The starting design is a 70-residue minibinder that lays its second and third helices against a helical surface of the CipC-like antibiotic response protein from Tremellales. Every structure here is a prediction, and every effect on binding is computed from those models rather than measured.

Target sequence: MPGLLNKIKHKIDPTVSSHPLAIQRDEFLAVKPEAPVEKKAHFTHEVVGAAAAFEALKAYRHHQSENGGGRPTHARGKEMVAGLSAGYVVKLIEEKGLPFTSEKDKKKFQANATKSAHKDALRGLRDSGMYQAHELDPITDDEKHGHQL

Starting binder: MKKKTLKEKAKEILKQLLKELDPEEDPSEKFQKIVIKLAEEKASMDVIYHVFPIFFKLVDEEEAKKKKKK

Modelled complex:
Amino acid sequence: MPGLLNKIKHKIDPTVSSHPLAIQRDEFLAVKPEAPVEKKAHFTHEVVGAAAAFEALKAYRHHQSENGGGRPTHARGKEMVAGLSAGYVVKLIEEKGLPFTSEKDKKKFQANATKSAHKDALRGLRDSGMYQAHELDPITDDEKHGHQL
Amino acid sequence: MKKKTLKEKAKEILKQLLKELDPEEDPSEKFQKIVIKLAEEKASMDVIYHVFPIFFKLVDEEEAKKKKKK
């Protein structure tokens, strides 16, 4: 458990997440594109993945509220949040200007962040409260390794 | 110079990518590849939202055709 970072967590927003990386995720999301490289170089693919999954679930929930409650099944919703989270990994890396020494290293980081985001997005959807228990698909291994958003 | 709507652009990108993907591949894997490609091409998340209902409508139509042939 990150002891110091847990102490900061309730100052940001105590209702947001129990994700073990929630503080680092929120720090990453706050990064400005013009920030110095030194402030950008320490984020792990798990932190970027958690941020992407967080944004994907927010976007998914927003889409549901705009459509007046015509929500997809849990199975289809998992496909939606997984796809959105993959897109957010790419977007966050580009828009924040994360530094990489090579294009190969960037693509490897992207792939790893996408795998992490997938697990968190699926787990987040299951834990979101948007589906009743009888509507949920059987839990998958990816969901078991994800974290509540 | 004419600009296509975001929806028309999303449909064109979707048609192109679907020609290149294995028709037997799982629909969720195909969708993920499409979204990643769109994001790499600098598509906004608004464009990506428009692709989702188009893609899964096609998936649902294919499944309905298979059921009616039985």

On helix 2 of the binder, S28, F31, Q32, V35, I36 and A39 follow a track formed by target E79, G83, A86, G87 and V90. Binder E40 and K42 form salt bridges with target K107 and E94. On helix 3, M45 lies against target Y88 and K91, Y49 reaches target A59, F52 covers target M80, and F56 and D60 meet target R76. Each step changes the reference, meaning the best binder so far.

We begin with E41→P in helix 2, where the glutamate has no lasting contact with the target. Relative to the reference, the swap is predicted to be detrimental to binding. The variant cannot be placed on the target with confidence. Proline lacks the amide hydrogen a helix needs, so it may distort the end of helix 2.

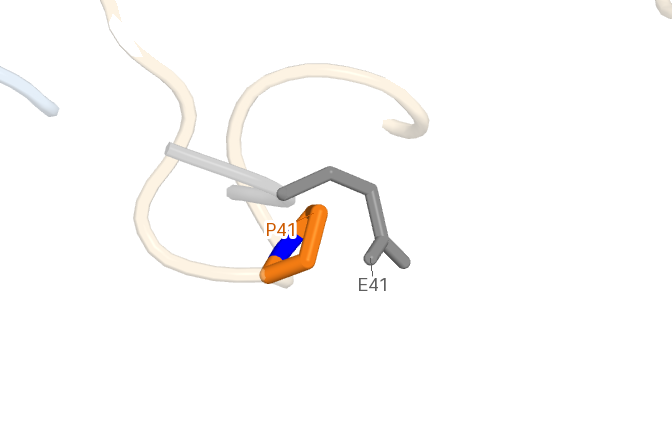
The E41→P site, with the old side chain gray and the new one orange; target residues, blue in the close-ups, are too distant to appear here. The close-ups each come from a single predicted structure, whose polar contacts are dashed; some don't hold up in repeat predictions, and the text doesn't count them.

D60→I replaces the helix 3 aspartate that pairs with target R76. Carrying it, the binder is expected to attach less firmly. No reliable pose emerges, but isoleucine cannot form a salt bridge, which is a plausible cause. D60 stays.

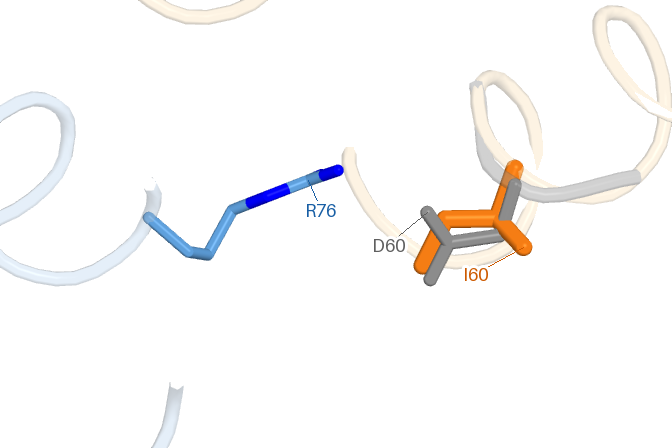
D60→I beside target R76, with the variant laid onto the earlier design's pose.

S44→N falls in the loop between the two helices, where the serine only grazes target K91. After this swap the binder is predicted to bind tighter, and it becomes the reference. N44 has no steady partner, but the pose shifts. Binder Q32 now hydrogen-bonds to the backbone of target A86 and rests on target V90, while binder S28 moves from target E79 to A82 and binder A43 gives up its backbone bond to target K91. The benefit looks indirect, perhaps through the shape of the loop.

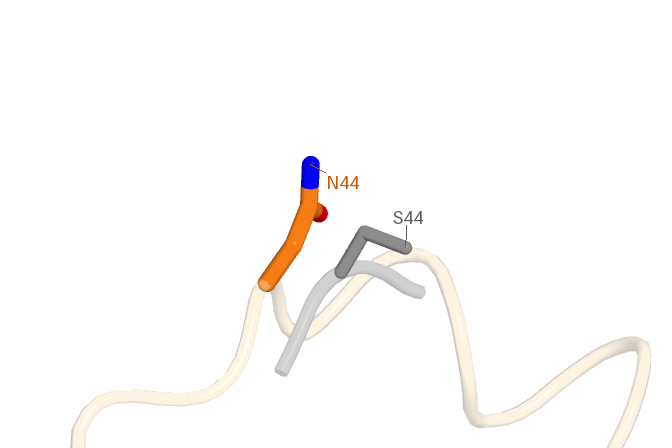
S44→N, with the old binder laid onto the new pose and no target residue near enough to draw.

The next step combines I36→F and E63→Q. Binder I36 leans on target V90 from helix 2, while E63, on helix 3, holds no contact. According to the structural model, the pair decreases binding. F36 still meets target V90 and Q63 hydrogen-bonds to target R76, but binder Q32 loses its bond to target A86, and binder D26 approaches the like charge of target E79. The larger ring may displace helix 2, though the two swaps cannot be judged separately. Neither is kept.

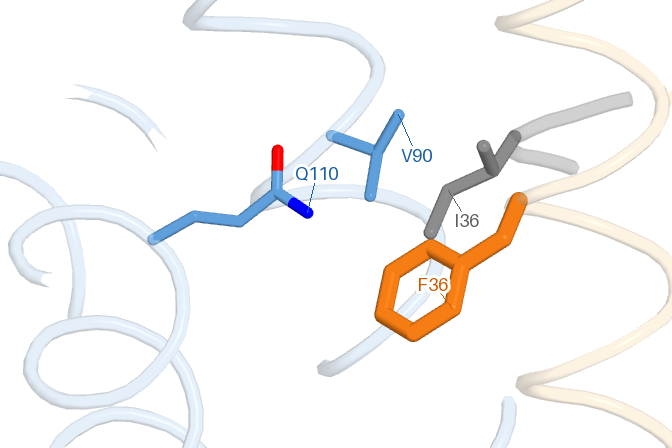
I36→F with target V90 and Q110.

S28→N and M45→W also come together, the serine resting on target A82 and the methionine on target K91 and E95. Introduced into this binder, they are a predicted setback, and both are dropped. N28 hydrogen-bonds to target E79, and W45 spreads over target G87, Y88 and K91. The pose moves, however, and binder Q32 loses its hold on target A86, V90 and T114. The new contacts apparently do not repay that loss, whichever swap causes it.

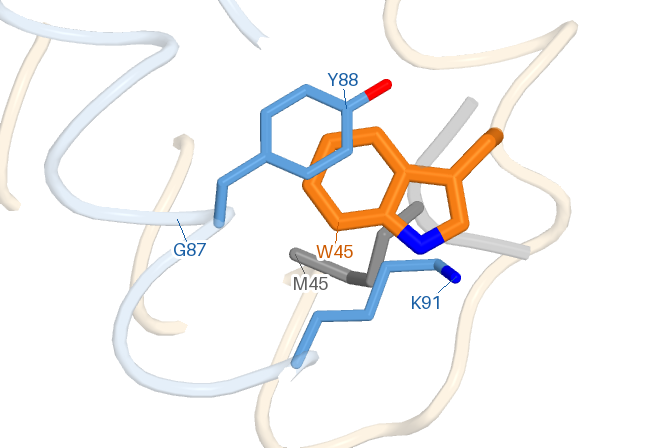
M45→W with target G87, Y88 and K91, the old binder superposed on the new pose.

V35→I adds one carbon to a helix 2 side chain seated on target G87 and V90. Modelled against the target, the variant shows a loss in affinity and is set aside. In a shifted pose, I35 only brushes target G83, L84 and G87, and binder Q32 again loses its bond to target A86. Glycines let a neighboring helix come very close, so even a small addition may alter the seating in this background.

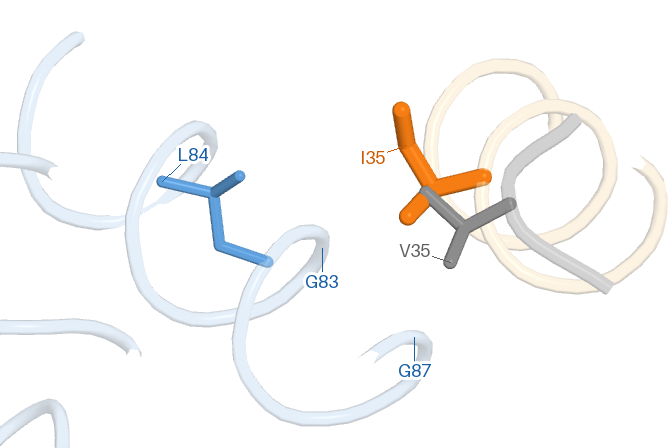
V35→I with target G83, L84 and G87, the old binder overlaid on the new pose.

M45→L changes the helix 3 methionine lying against target K91 and E95. Compared with the reference, it is predicted to benefit binding, and it is carried forward. L45 keeps the contact with target K91, and the rest of the interface holds. The contacts do not explain the gain, though leucine, being less flexible, may settle more cheaply against the hydrocarbon stem of the lysine.

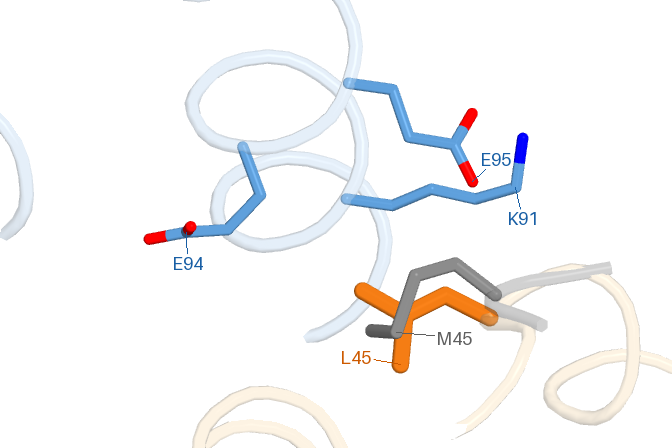
M45→L among target K91, E94 and E95.

A39→Q enlarges a helix 2 residue that lightly touches target V90 and E94. With glutamine there, the binder is expected to attach far less firmly. The model finds no trustworthy placement for it. Probably there is too little room for a long polar side chain, and the alanine stays.

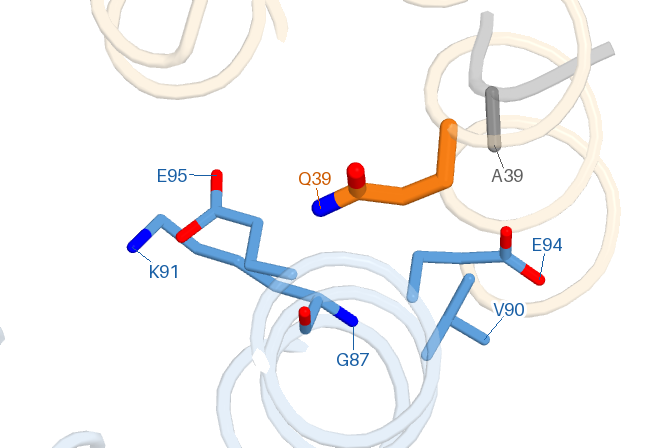
A39→Q with target G87, V90, K91, E94 and E95, the variant placed in the earlier design's pose.

I36→K puts a charge where isoleucine sits against target V90. After the swap, predicted binding is much looser. K36 finds no stable partner, and binder Q32 loses its links to target A86, V90 and T114, although binder Y49 gains a hydrogen bond to target H62. Lost hydrophobic packing is a likely cause, and nearby target K107 may also repel the lysine. I36 is retained.

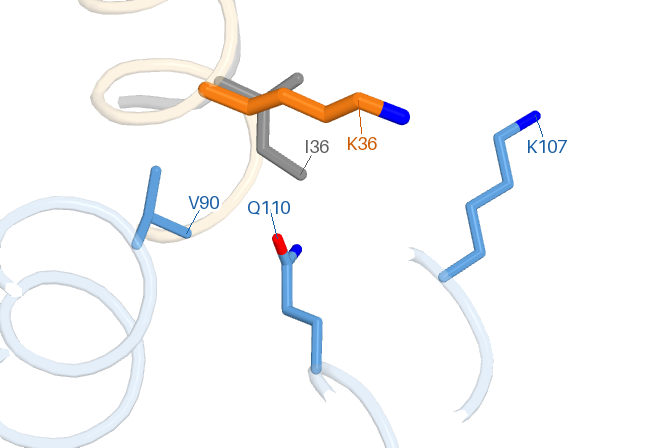
I36→K with target V90, K107 and Q110.

Next, V35→I is paired with H50→Y. The valine lies on target G87 and V90, while the histidine, on helix 3, makes no consistent contact. In the structural model the pair increases binding, giving a new reference. This time I35 stays on target G87 and V90, and Y50 remains unengaged. Isoleucine alone fared worse earlier, but the binder now has both L45 and Y50, so its effect may depend on context. The contacts leave the gain unexplained, and neither swap can take sole credit.

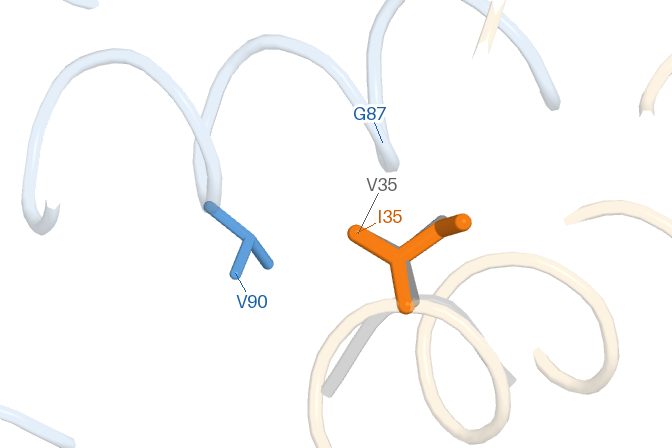
V35→I against target G87 and V90.

N44→S restores the original loop residue, replacing an asparagine that just skims target E95. In this binder it is a large computed setback, so N44 stays. S44 makes no lasting contact, yet binder Q32 loses its bond to target A86 and binder Y49 comes away from target H63. Both directions of this swap favor asparagine, suggesting that the loop helps position both helices.

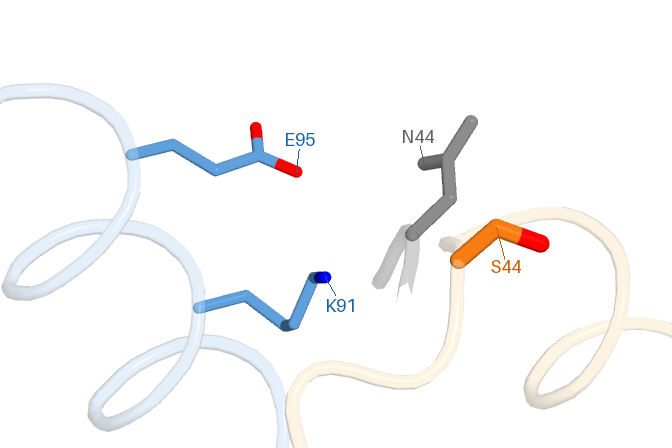
N44→S near target K91 and E95.

P53→Y replaces a proline within helix 3 that rests on target H63. Assessed against the target, the variant shows a large loss in predicted affinity and is discarded. The binder adopts a different pose, with Y53 hydrogen-bonded to the backbone of target G70 and lying against target P72 and M80. The ring may simply not fit where the proline sat.

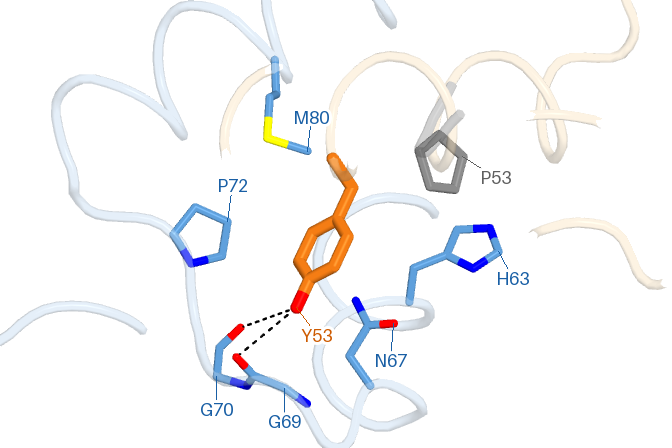
P53→Y with target H63, N67, G69, G70, P72 and M80.

A43→I alters a loop alanine that has no steady contact in the reference. The swap is predicted to be strongly detrimental and is not kept. I43 does not engage the target either, but binder Q32 loses its links to target A86, V90 and T114. A side chain branched so near the backbone may restrict the loop and misalign helix 2.

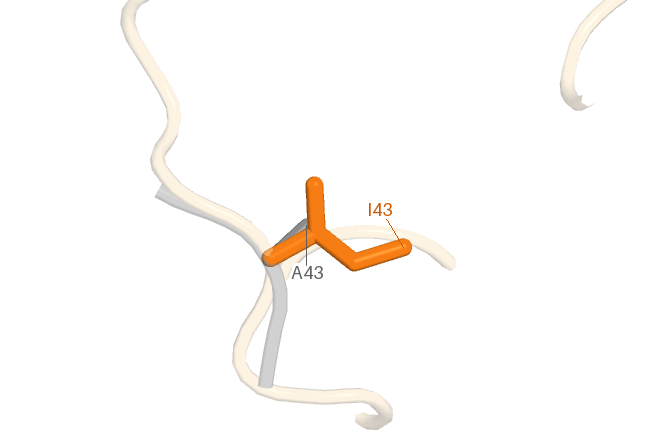
A43→I, with the old binder superposed on the new pose and no target residue within drawing range.

P53→M puts a flexible side chain in place of the proline against target H63. Carrying methionine, the binder is expected to hold far less firmly, and no dependable pose is found. With two quite different replacements faring badly, the proline, which stays, probably matters for its compactness or for a bend it gives helix 3.

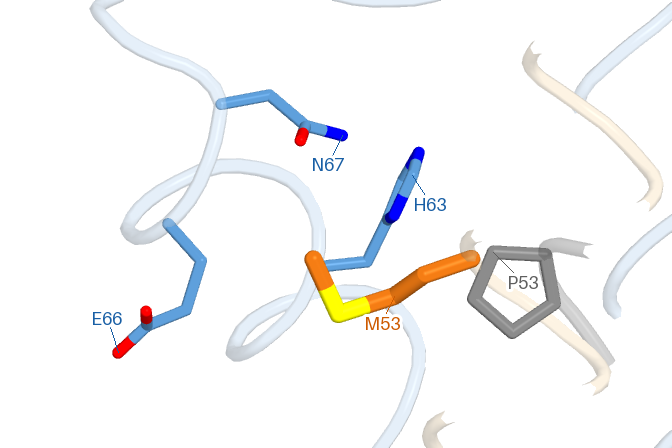
P53→M with target H63, E66 and N67.

F52→I removes the helix 3 ring that spans target H63, M80 and L84. After this change the modelled binder binds much more loosely, so F52 remains. I52 touches the same residues, but the pose shifts and binder Q32 loses its bond to target A86. The shorter, branched side chain may reach this patch only by pulling the binder out of position.

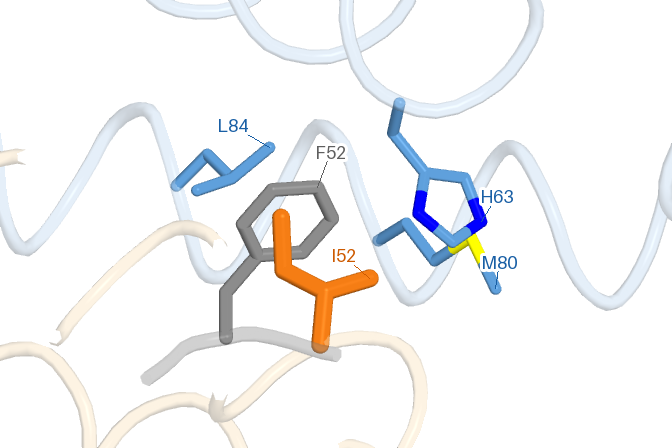
F52→I against target H63, M80 and L84.

L45→S replaces a leucine that now nestles against target V90 and K91, with a backbone hydrogen bond to target E95. Introduced here, serine is a major predicted setback and is rejected. S45 hydrogen-bonds to target K91, but the binder slides and its Q32 loses the bond to target A86. A small polar group seems a poor substitute for the packing that leucine supplies.

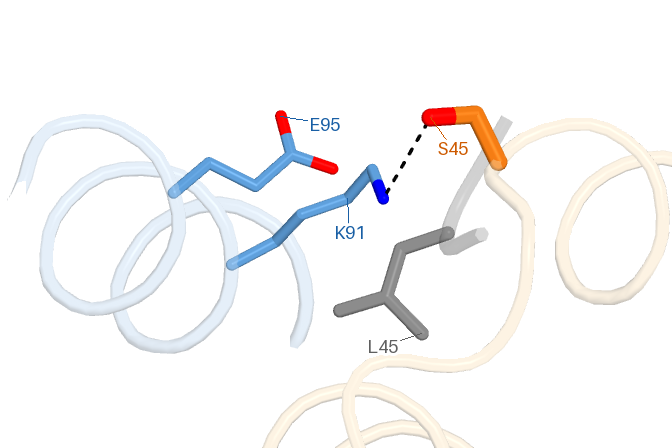
L45→S with target K91 and E95, the old binder laid onto the new pose.

The best design overall carries V35→I, S44→N, M45→L and H50→Y. It is predicted to bind far better than the start, and its interface is modelled with confidence.

Final binder: MKKKTLKEKAKEILKQLLKELDPEEDPSEKFQKIIIKLAEEKANLDVIYYVFPIFFKLVDEEEAKKKKKK

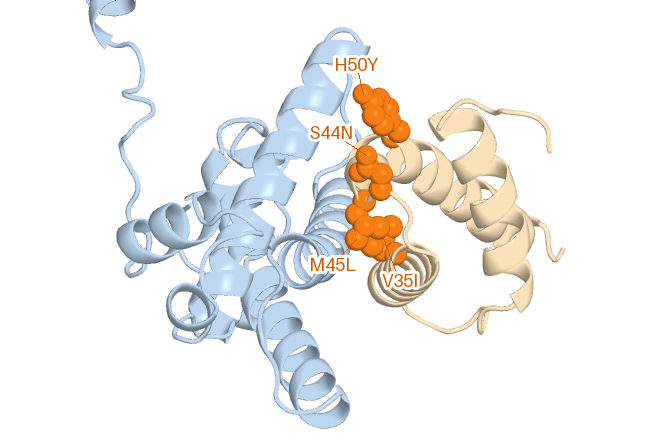
The whole final complex, with the target pale blue, the binder pale orange and the side chains that differ from the start as orange spheres.

The predictions favor a binder whose helix 2 lies close along target G83, A86, G87 and V90. That means aliphatic side chains at binder positions 35 and 36, a small residue at 39, and Q32 placed to hydrogen-bond with target T114 and the backbone of target A86. Many of the less favored variants lose that backbone bond, even when the swap is far away.

On helix 3, the models favor leucine at 45 against target V90 and K91, an aromatic ring at 52 over target H63, M80 and L84, proline at 53, and an acid at 60 facing target R76. Binder F31, D46, I48, Y49 and F56 also line the interface, though none was varied. In the binder's loop, A43 and N44 are preferred despite making little contact. The changes to avoid are proline at 41, added bulk at 39, 43 or 53, and trading the hydrophobic packing at 36 or 45 for a charged or small polar group.